Recognition of an MmcQ/YjbR family protein by a nanobody

An aspartate set between a phenylalanine and a valine marked the site on the target, an MmcQ/YjbR family DNA-binding protein. It placed a negative charge beside nonpolar surface, with more acidic residues around it.

Target sequence: MPEFTHDPEMEPVLDNLMAGMPHVTKGKMFGYPGYKVNGKLAVGLFDVGLTAKVGAEKAQEVIGQPGVQAFEPMPGRVWKDWVHIVEDNLDDYAKHRALYEFAVQYVAENG

Starting binder, a nanobody (VHH) of 113 residues: DVQLQASGGGSVQAGGSLRLSCVASQNISDFKFIGWYRQVPGSQRERVALITKRRIIIAGSVEGRFTISRDNAKNSIYLQMNNLKPEDSAVYYCRAVKNDVYWGQGTQVTVSS

All structures and outcomes described here were computed and await testing by experiment. Numbering runs sequentially along each chain and follows no antibody scheme.

In the starting model, that aspartate, D47, formed a salt bridge with binder R55 and lay against R54, both in CDR2, and against F33 in CDR1. In CDR3, R95 paired with target D7, while V97 and V101 rested on target P8. Framework residues Y37, R47 and G60 made hydrogen bonds to target E9, E87 and D88, respectively. Each mutant was made from the best design so far, called the baseline, and compared with it.

1. After T52S and A59S in CDR2, the binder was predicted to hold the target more loosely than the starting design did. T52 had grazed target D47 and V48, and A59 had rested against target D88. The mutant could not be placed reliably on the target. Both changes reduced nonpolar character, a possible cause, but their effects could not be separated. Neither was kept.

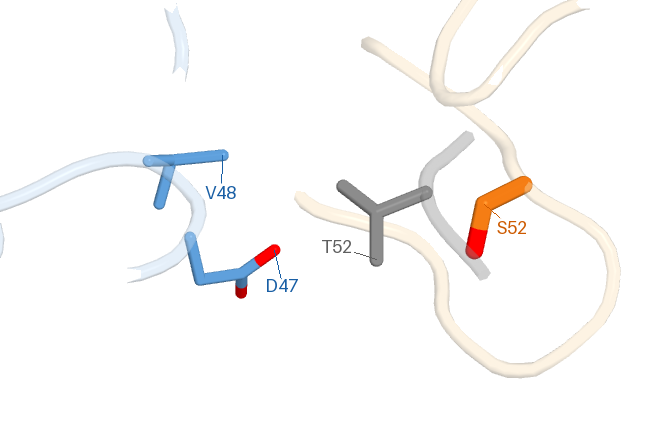
T52S near target D47 and V48, with the mutant laid onto the earlier design's pose, the old side chain gray, the new one orange and target residues blue. In every panel, a dashed line is a polar contact in that particular model; some don't hold up in repeat predictions, and the text doesn't count them.

2. For R54Y in CDR2 with R95S in CDR3, the computed verdict on binding was strongly unfavorable. R54 had lain against target F46 and D47 and made hydrogen bonds to the backbone of E72 and P73, while R95 had paired with target D7. No dependable pose emerged. Serine cannot form a salt bridge, but this mutant alone could not show which change was responsible. The baseline stood.

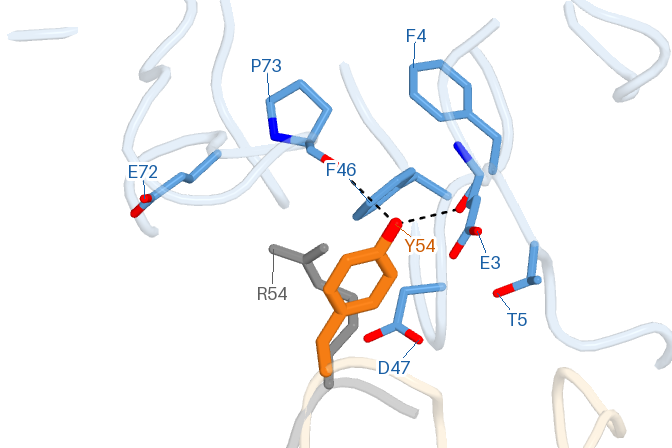
R54Y, with target residues including F46, D47, E72 and P73.

3. With F33E in CDR1, binding was expected to be much poorer. The phenyl ring had lain against target H6, D7, D47 and V48. Although the mutant's placement was uncertain, a glutamate there would probably have traded nonpolar packing for repulsion from the target's aspartates. F33 was retained.

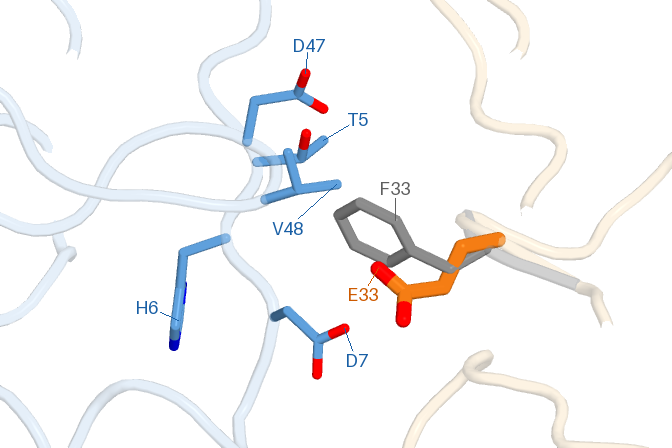
F33E laid onto the earlier design's pose, among target T5, H6, D7, D47 and V48.

4. Modelling L50I in CDR2 with R95K in CDR3 suggested impaired binding. L50 had only brushed target V48, whereas R95 had formed the salt bridge to target D7. The new contacts could not be established. Lysine keeps the charge but lacks arginine's broad hydrogen-bonding group, and isoleucine branches closer to the backbone than leucine. Either difference might have mattered, and both changes were dropped.

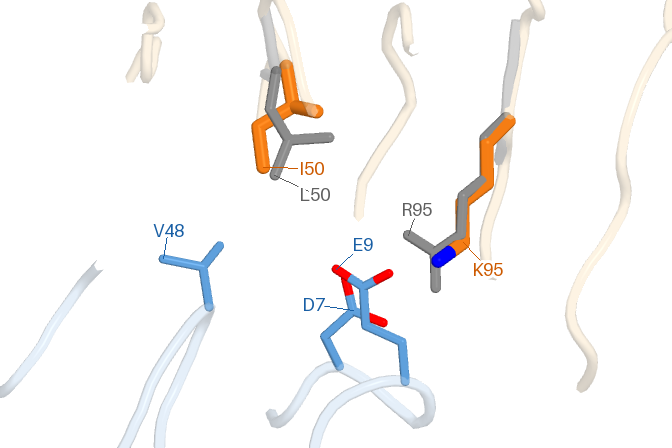
R95K and L50I laid onto the earlier design's pose, with target D7, E9 and V48.

5. R54Y alone registered as a large predicted improvement on the baseline. Tyrosine kept the packing against target F46 and D47 but gave up the backbone hydrogen bonds to E72 and P73. Nearby, binder T52 gained packing and a hydrogen bond with target D47, and binder K53 bonded to the backbone of target E3. The ring may have seated CDR2 better. The result also implicated R95S in the loss seen with mutant 2. R54Y joined the baseline.

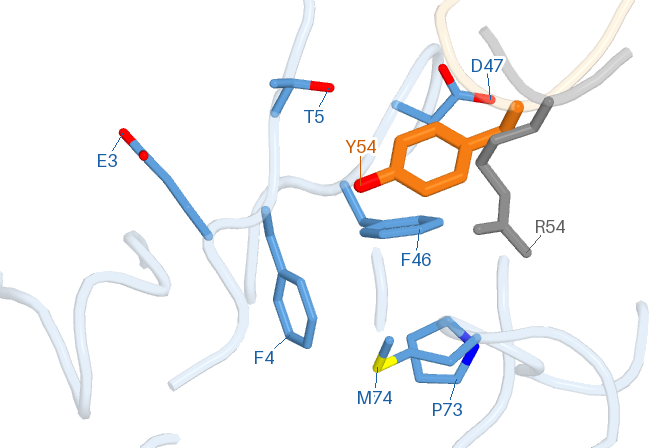
R54Y, with target residues including E3, F46, D47 and P73.

6. After R55P in CDR2, the modelled binder held the target more loosely than the baseline did. The salt bridge to target D47 disappeared, proline made no lasting contact, and binder K53 lost its hydrogen bond to target E3. Besides removing a charge, proline restricts the backbone, which may have disturbed its neighbors. R55 stayed.

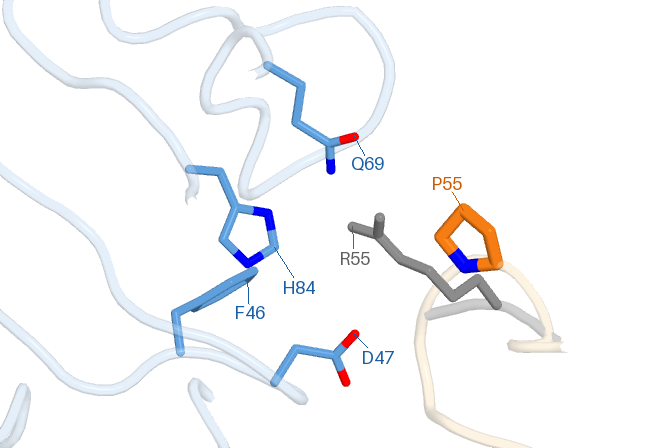
R55P near target F46, D47, Q69 and H84.

7. On T52Y, the predicted verdict was heavily unfavorable. Tyrosine lay against target D47 and V48 but lacked threonine's hydrogen bond to D47. Although binder L50 gained contact with target V48, binder Y54 came away from target F46 and D47, and binder Y37 lost its packing against target E9. The larger side chain appeared to wedge the surfaces apart. It was not adopted.

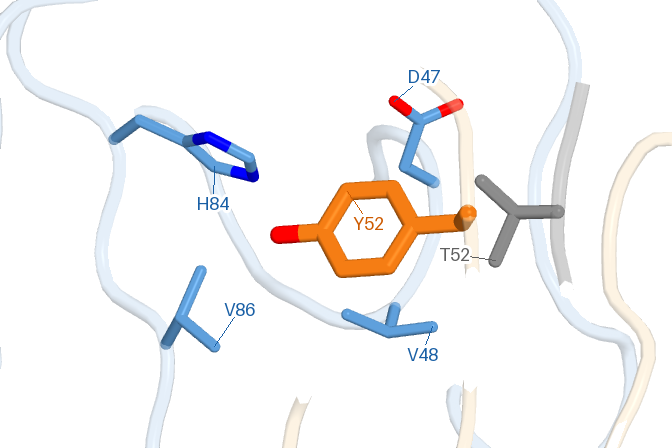
T52Y beside target D47, V48, H84 and V86.

8. With R95G, the calculation pointed to much poorer binding. Glycine removed the side chain that had paired with target D7, and no reliable arrangement of the complex was found. This single change showed the weight of position 95, probably through the salt bridge, though added backbone flexibility may have contributed. The baseline kept R95.

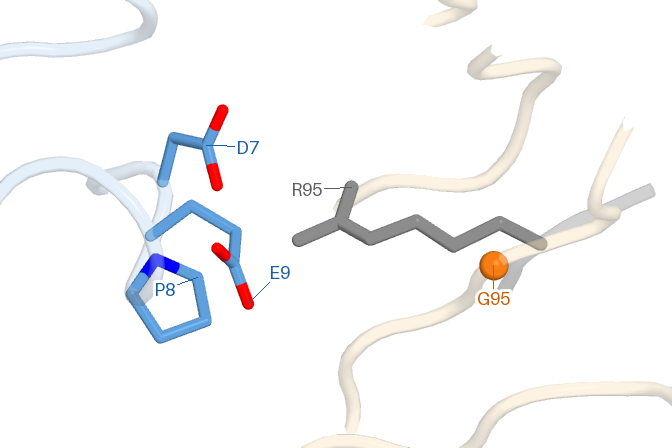
R95G, with target D7, P8 and E9.

9. When F33K was modelled, it appeared to impair binding severely. It removed the ring that had covered target H6, D7, D47 and V48, and the mutant's pose was unresolved. Both charges had now fared badly here, suggesting that the position needed nonpolar packing despite its acidic surroundings. The change was discarded.

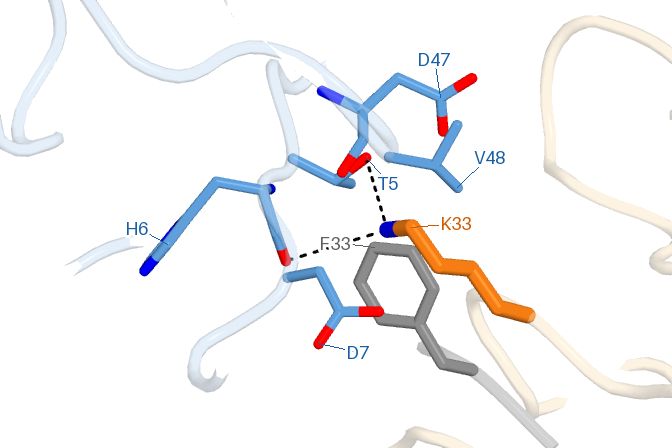
F33K among target T5, H6, D7, D47 and V48.

10. I57V in CDR2 marked a computed improvement on the baseline. Valine, shorter by one carbon, lay against target V48 just as isoleucine had. The smaller side chain may have fitted more easily, but the contacts did not explain the gain. I57V was carried forward with R54Y.

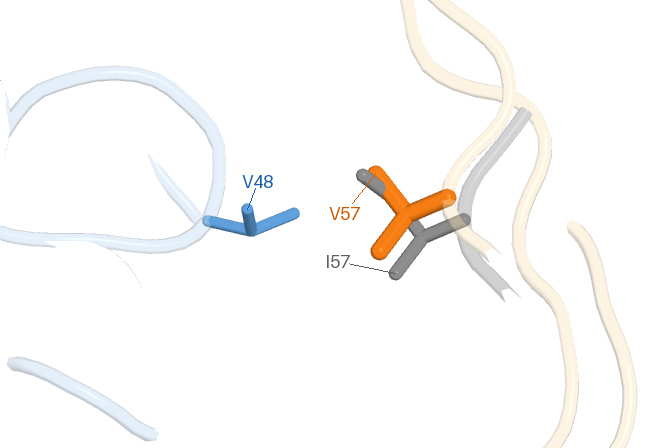
I57V beside target V48.

11. After F33Y and Y54G, the binder's predicted hold on the target was far looser. F33 had covered target H6, D7, D47 and V48. Y54 had lain against target F46 and D47 and, in this baseline, also bonded to the backbone of T5. The mutant had no trustworthy pose. Losing the ring at 54 was a plausible cause, but so was adding a hydroxyl at 33. Neither change was kept.

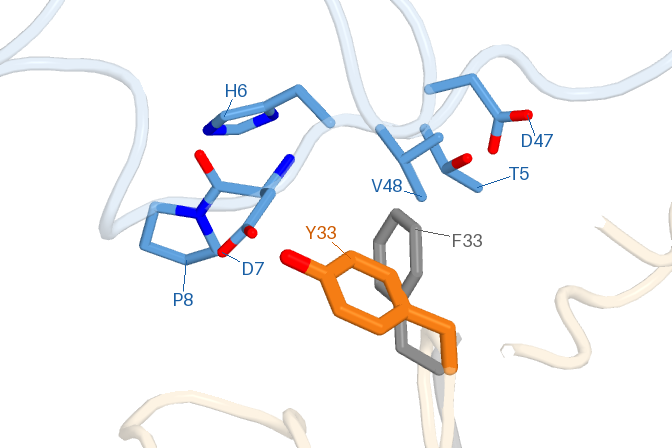
F33Y, with target residues including H6, D7, D47 and V48.

12. For I58L in CDR2, the computed verdict on binding was neutral. Both isomers made only glancing contact with target D88, so the position of the branch probably mattered little to the interface. The baseline kept I58.

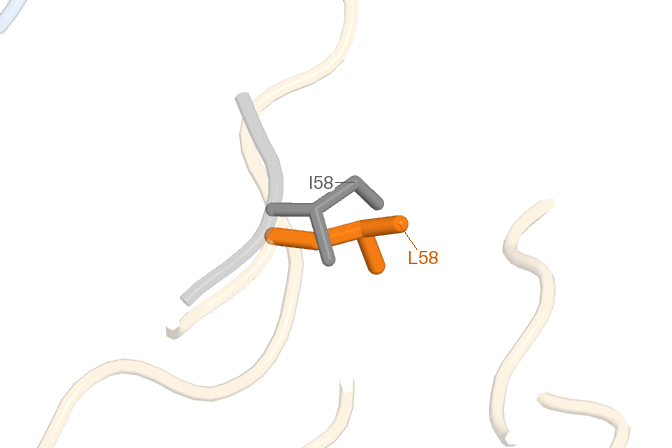
I58L, with no target residue close enough to be drawn.

13. With A59G, binding was predicted to be poorer. Alanine by now only skimmed target D88, as did glycine, and binder R47 gained packing against target V48. These contacts did not account for the loss. Glycine's flexibility may have loosened the segment that presents binder G60 to target D88. A59 remained.

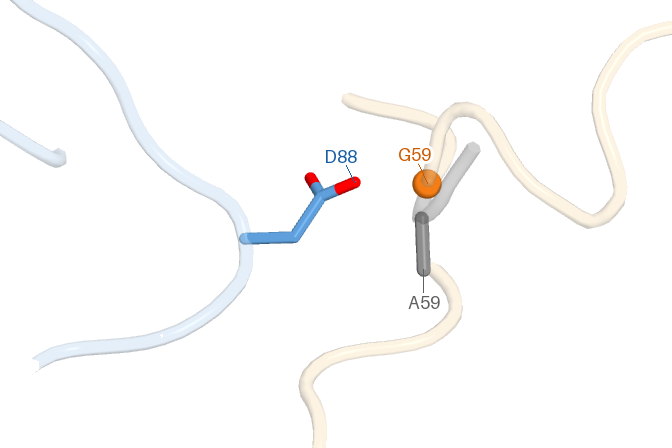
A59G near target D88.

14. Modelled together, F33M in CDR1 and V101I in CDR3 appeared to enhance binding. Methionine kept the packing against target H6, D7 and D47 but no longer covered V48, which binder R47 now contacted. Isoleucine stayed on target P8 and extended to E9. Both changes preserved nonpolar character and may have refined the fit, though neither could be credited alone. Both entered the baseline.

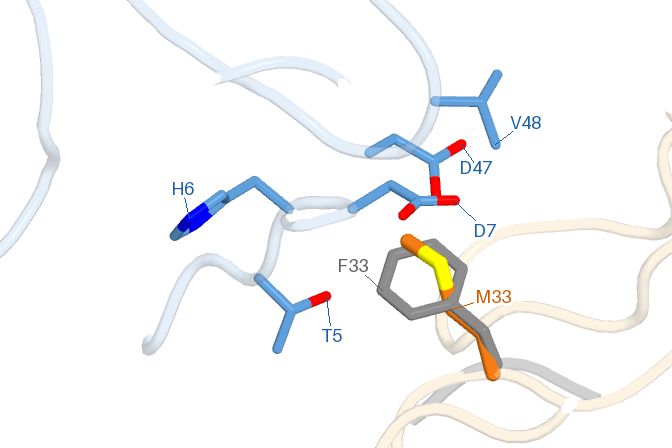
F33M among target T5, H6, D7, D47 and V48.

15. K53R in CDR2 amounted to no clear difference from the baseline in predicted binding. Lysine's hydrogen bond to the backbone of target E3 gave way to a faint contact between arginine and target T5. That bond seemed dispensable, at least with the positive charge preserved. K53 was left in place.

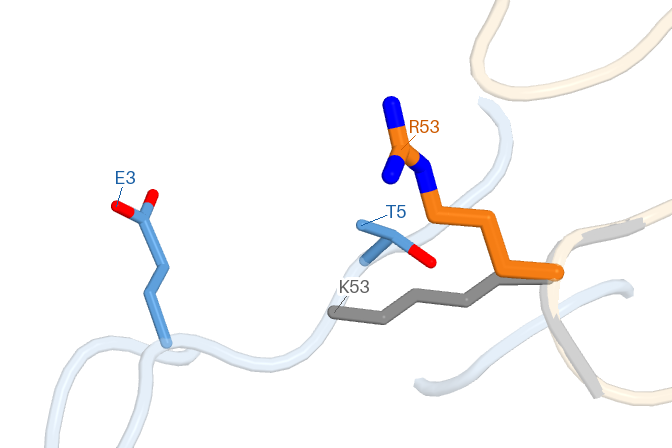
K53R near target E3 and T5.

16. After Y54M and I101H, the binder was expected to hold the target far more loosely. Y54 had engaged target T5, F46 and D47, and I101 had rested on target P8 and E9. The mutant could not be positioned with confidence. Methionine lacks tyrosine's ring and hydroxyl, and histidine is more polar than isoleucine, so either could have spoiled the fit. Both were set aside.

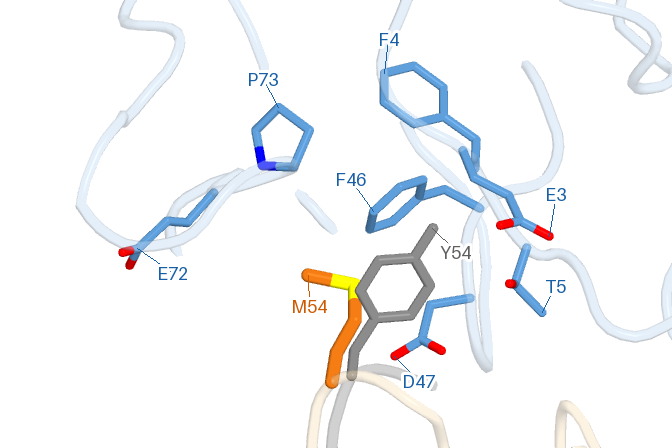
Y54M, with target residues including T5, F46 and D47.

17. On R55Q, the modelled verdict was neutral. Glutamine replaced the salt bridge to target D47 with a hydrogen bond, while binder K53 exchanged its bond to target E3 for packing against T5. Set beside R55P, this suggested that a polar contact and an undisturbed backbone could suffice without a positive charge. The baseline was unchanged.

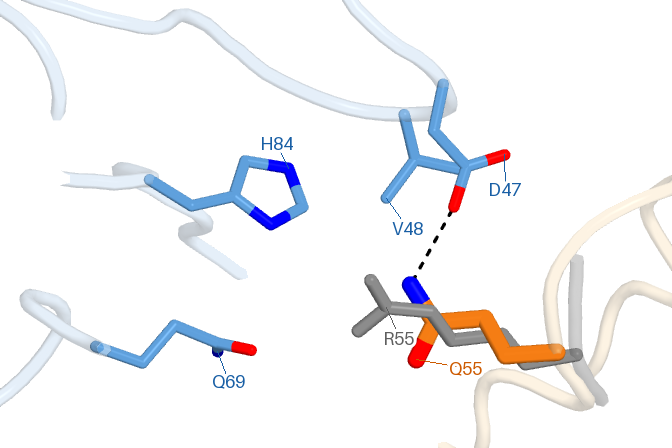
R55Q near target D47, V48, Q69 and H84.

18. With T52N, much poorer binding was predicted. Asparagine still made a hydrogen bond to target D47 but no longer packed against it, and binder L50 gained contact with target V48. So modest a shift did not fully explain so large a loss. Together with T52Y, it suggested that threonine's compact, branched shape mattered. T52 stayed.

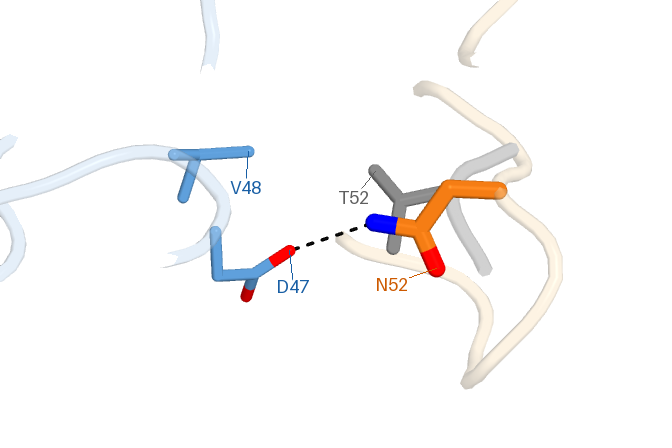
T52N beside target D47 and V48.

19. K32D in CDR1 with Y54I came out about level with the baseline in computed binding. Aspartate lay against target T5 as lysine had. Isoleucine kept the packing against target F46 and D47 but lost the backbone hydrogen bond to T5. Binder R55 gained a bond to target Q69, and binder K53 lost its bond to target E3. A ring at 54 thus seemed inessential, although the two changes may have offset each other. Neither was adopted.

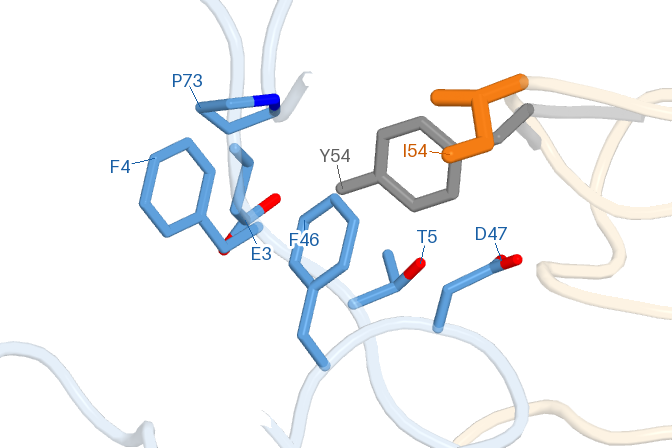
Y54I, with target residues including E3, T5, F46 and D47.

The best design overall was mutant 14, which carried F33M, R54Y, I57V and V101I. It was predicted to bind far better than the starting nanobody, and its interface was modelled with confidence.

Final sequence: DVQLQASGGGSVQAGGSLRLSCVASQNISDFKMIGWYRQVPGSQRERVALITKYRIVIAGSVEGRFTISRDNAKNSIYLQMNNLKPEDSAVYYCRAVKNDIYWGQGTQVTVSS

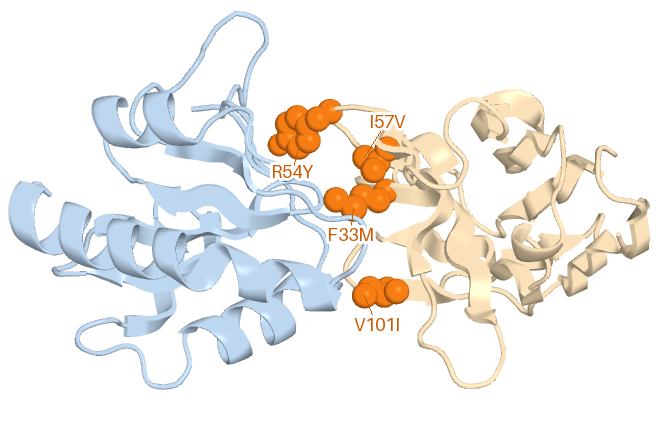
The whole final complex, with the target pale blue, the binder pale orange and the side chains that differ from the start as orange spheres.

The predictions favored a binder that met this acidic site with well-placed polar groups and close nonpolar packing. Around target F46, D47 and V48, they favored a compact threonine at binder position 52, tyrosine over arginine at 54, a hydrogen-bond donor such as arginine or glutamine at 55, and valine over isoleucine at 57. Isoleucine also served at 54, at least alongside K32D. Along target H6 to E9, they favored arginine at binder position 95, which in the final model paired with D7 and E9, and nonpolar side chains at 33 and 101, where methionine with isoleucine was the best combination tried. Binder Y37, R47, G60 and V97 also lined the interface but were never varied.

The predictions argued most clearly against either charge at binder position 33, removal of the arginine at 95, and tyrosine or asparagine at 52, with smaller penalties for proline at 55 and glycine at 59. Conservative changes at 53 and 58 made little difference. Despite the site's acidity, positive charge was favored only in particular places, and the largest predicted gain came from replacing an arginine with an uncharged ring.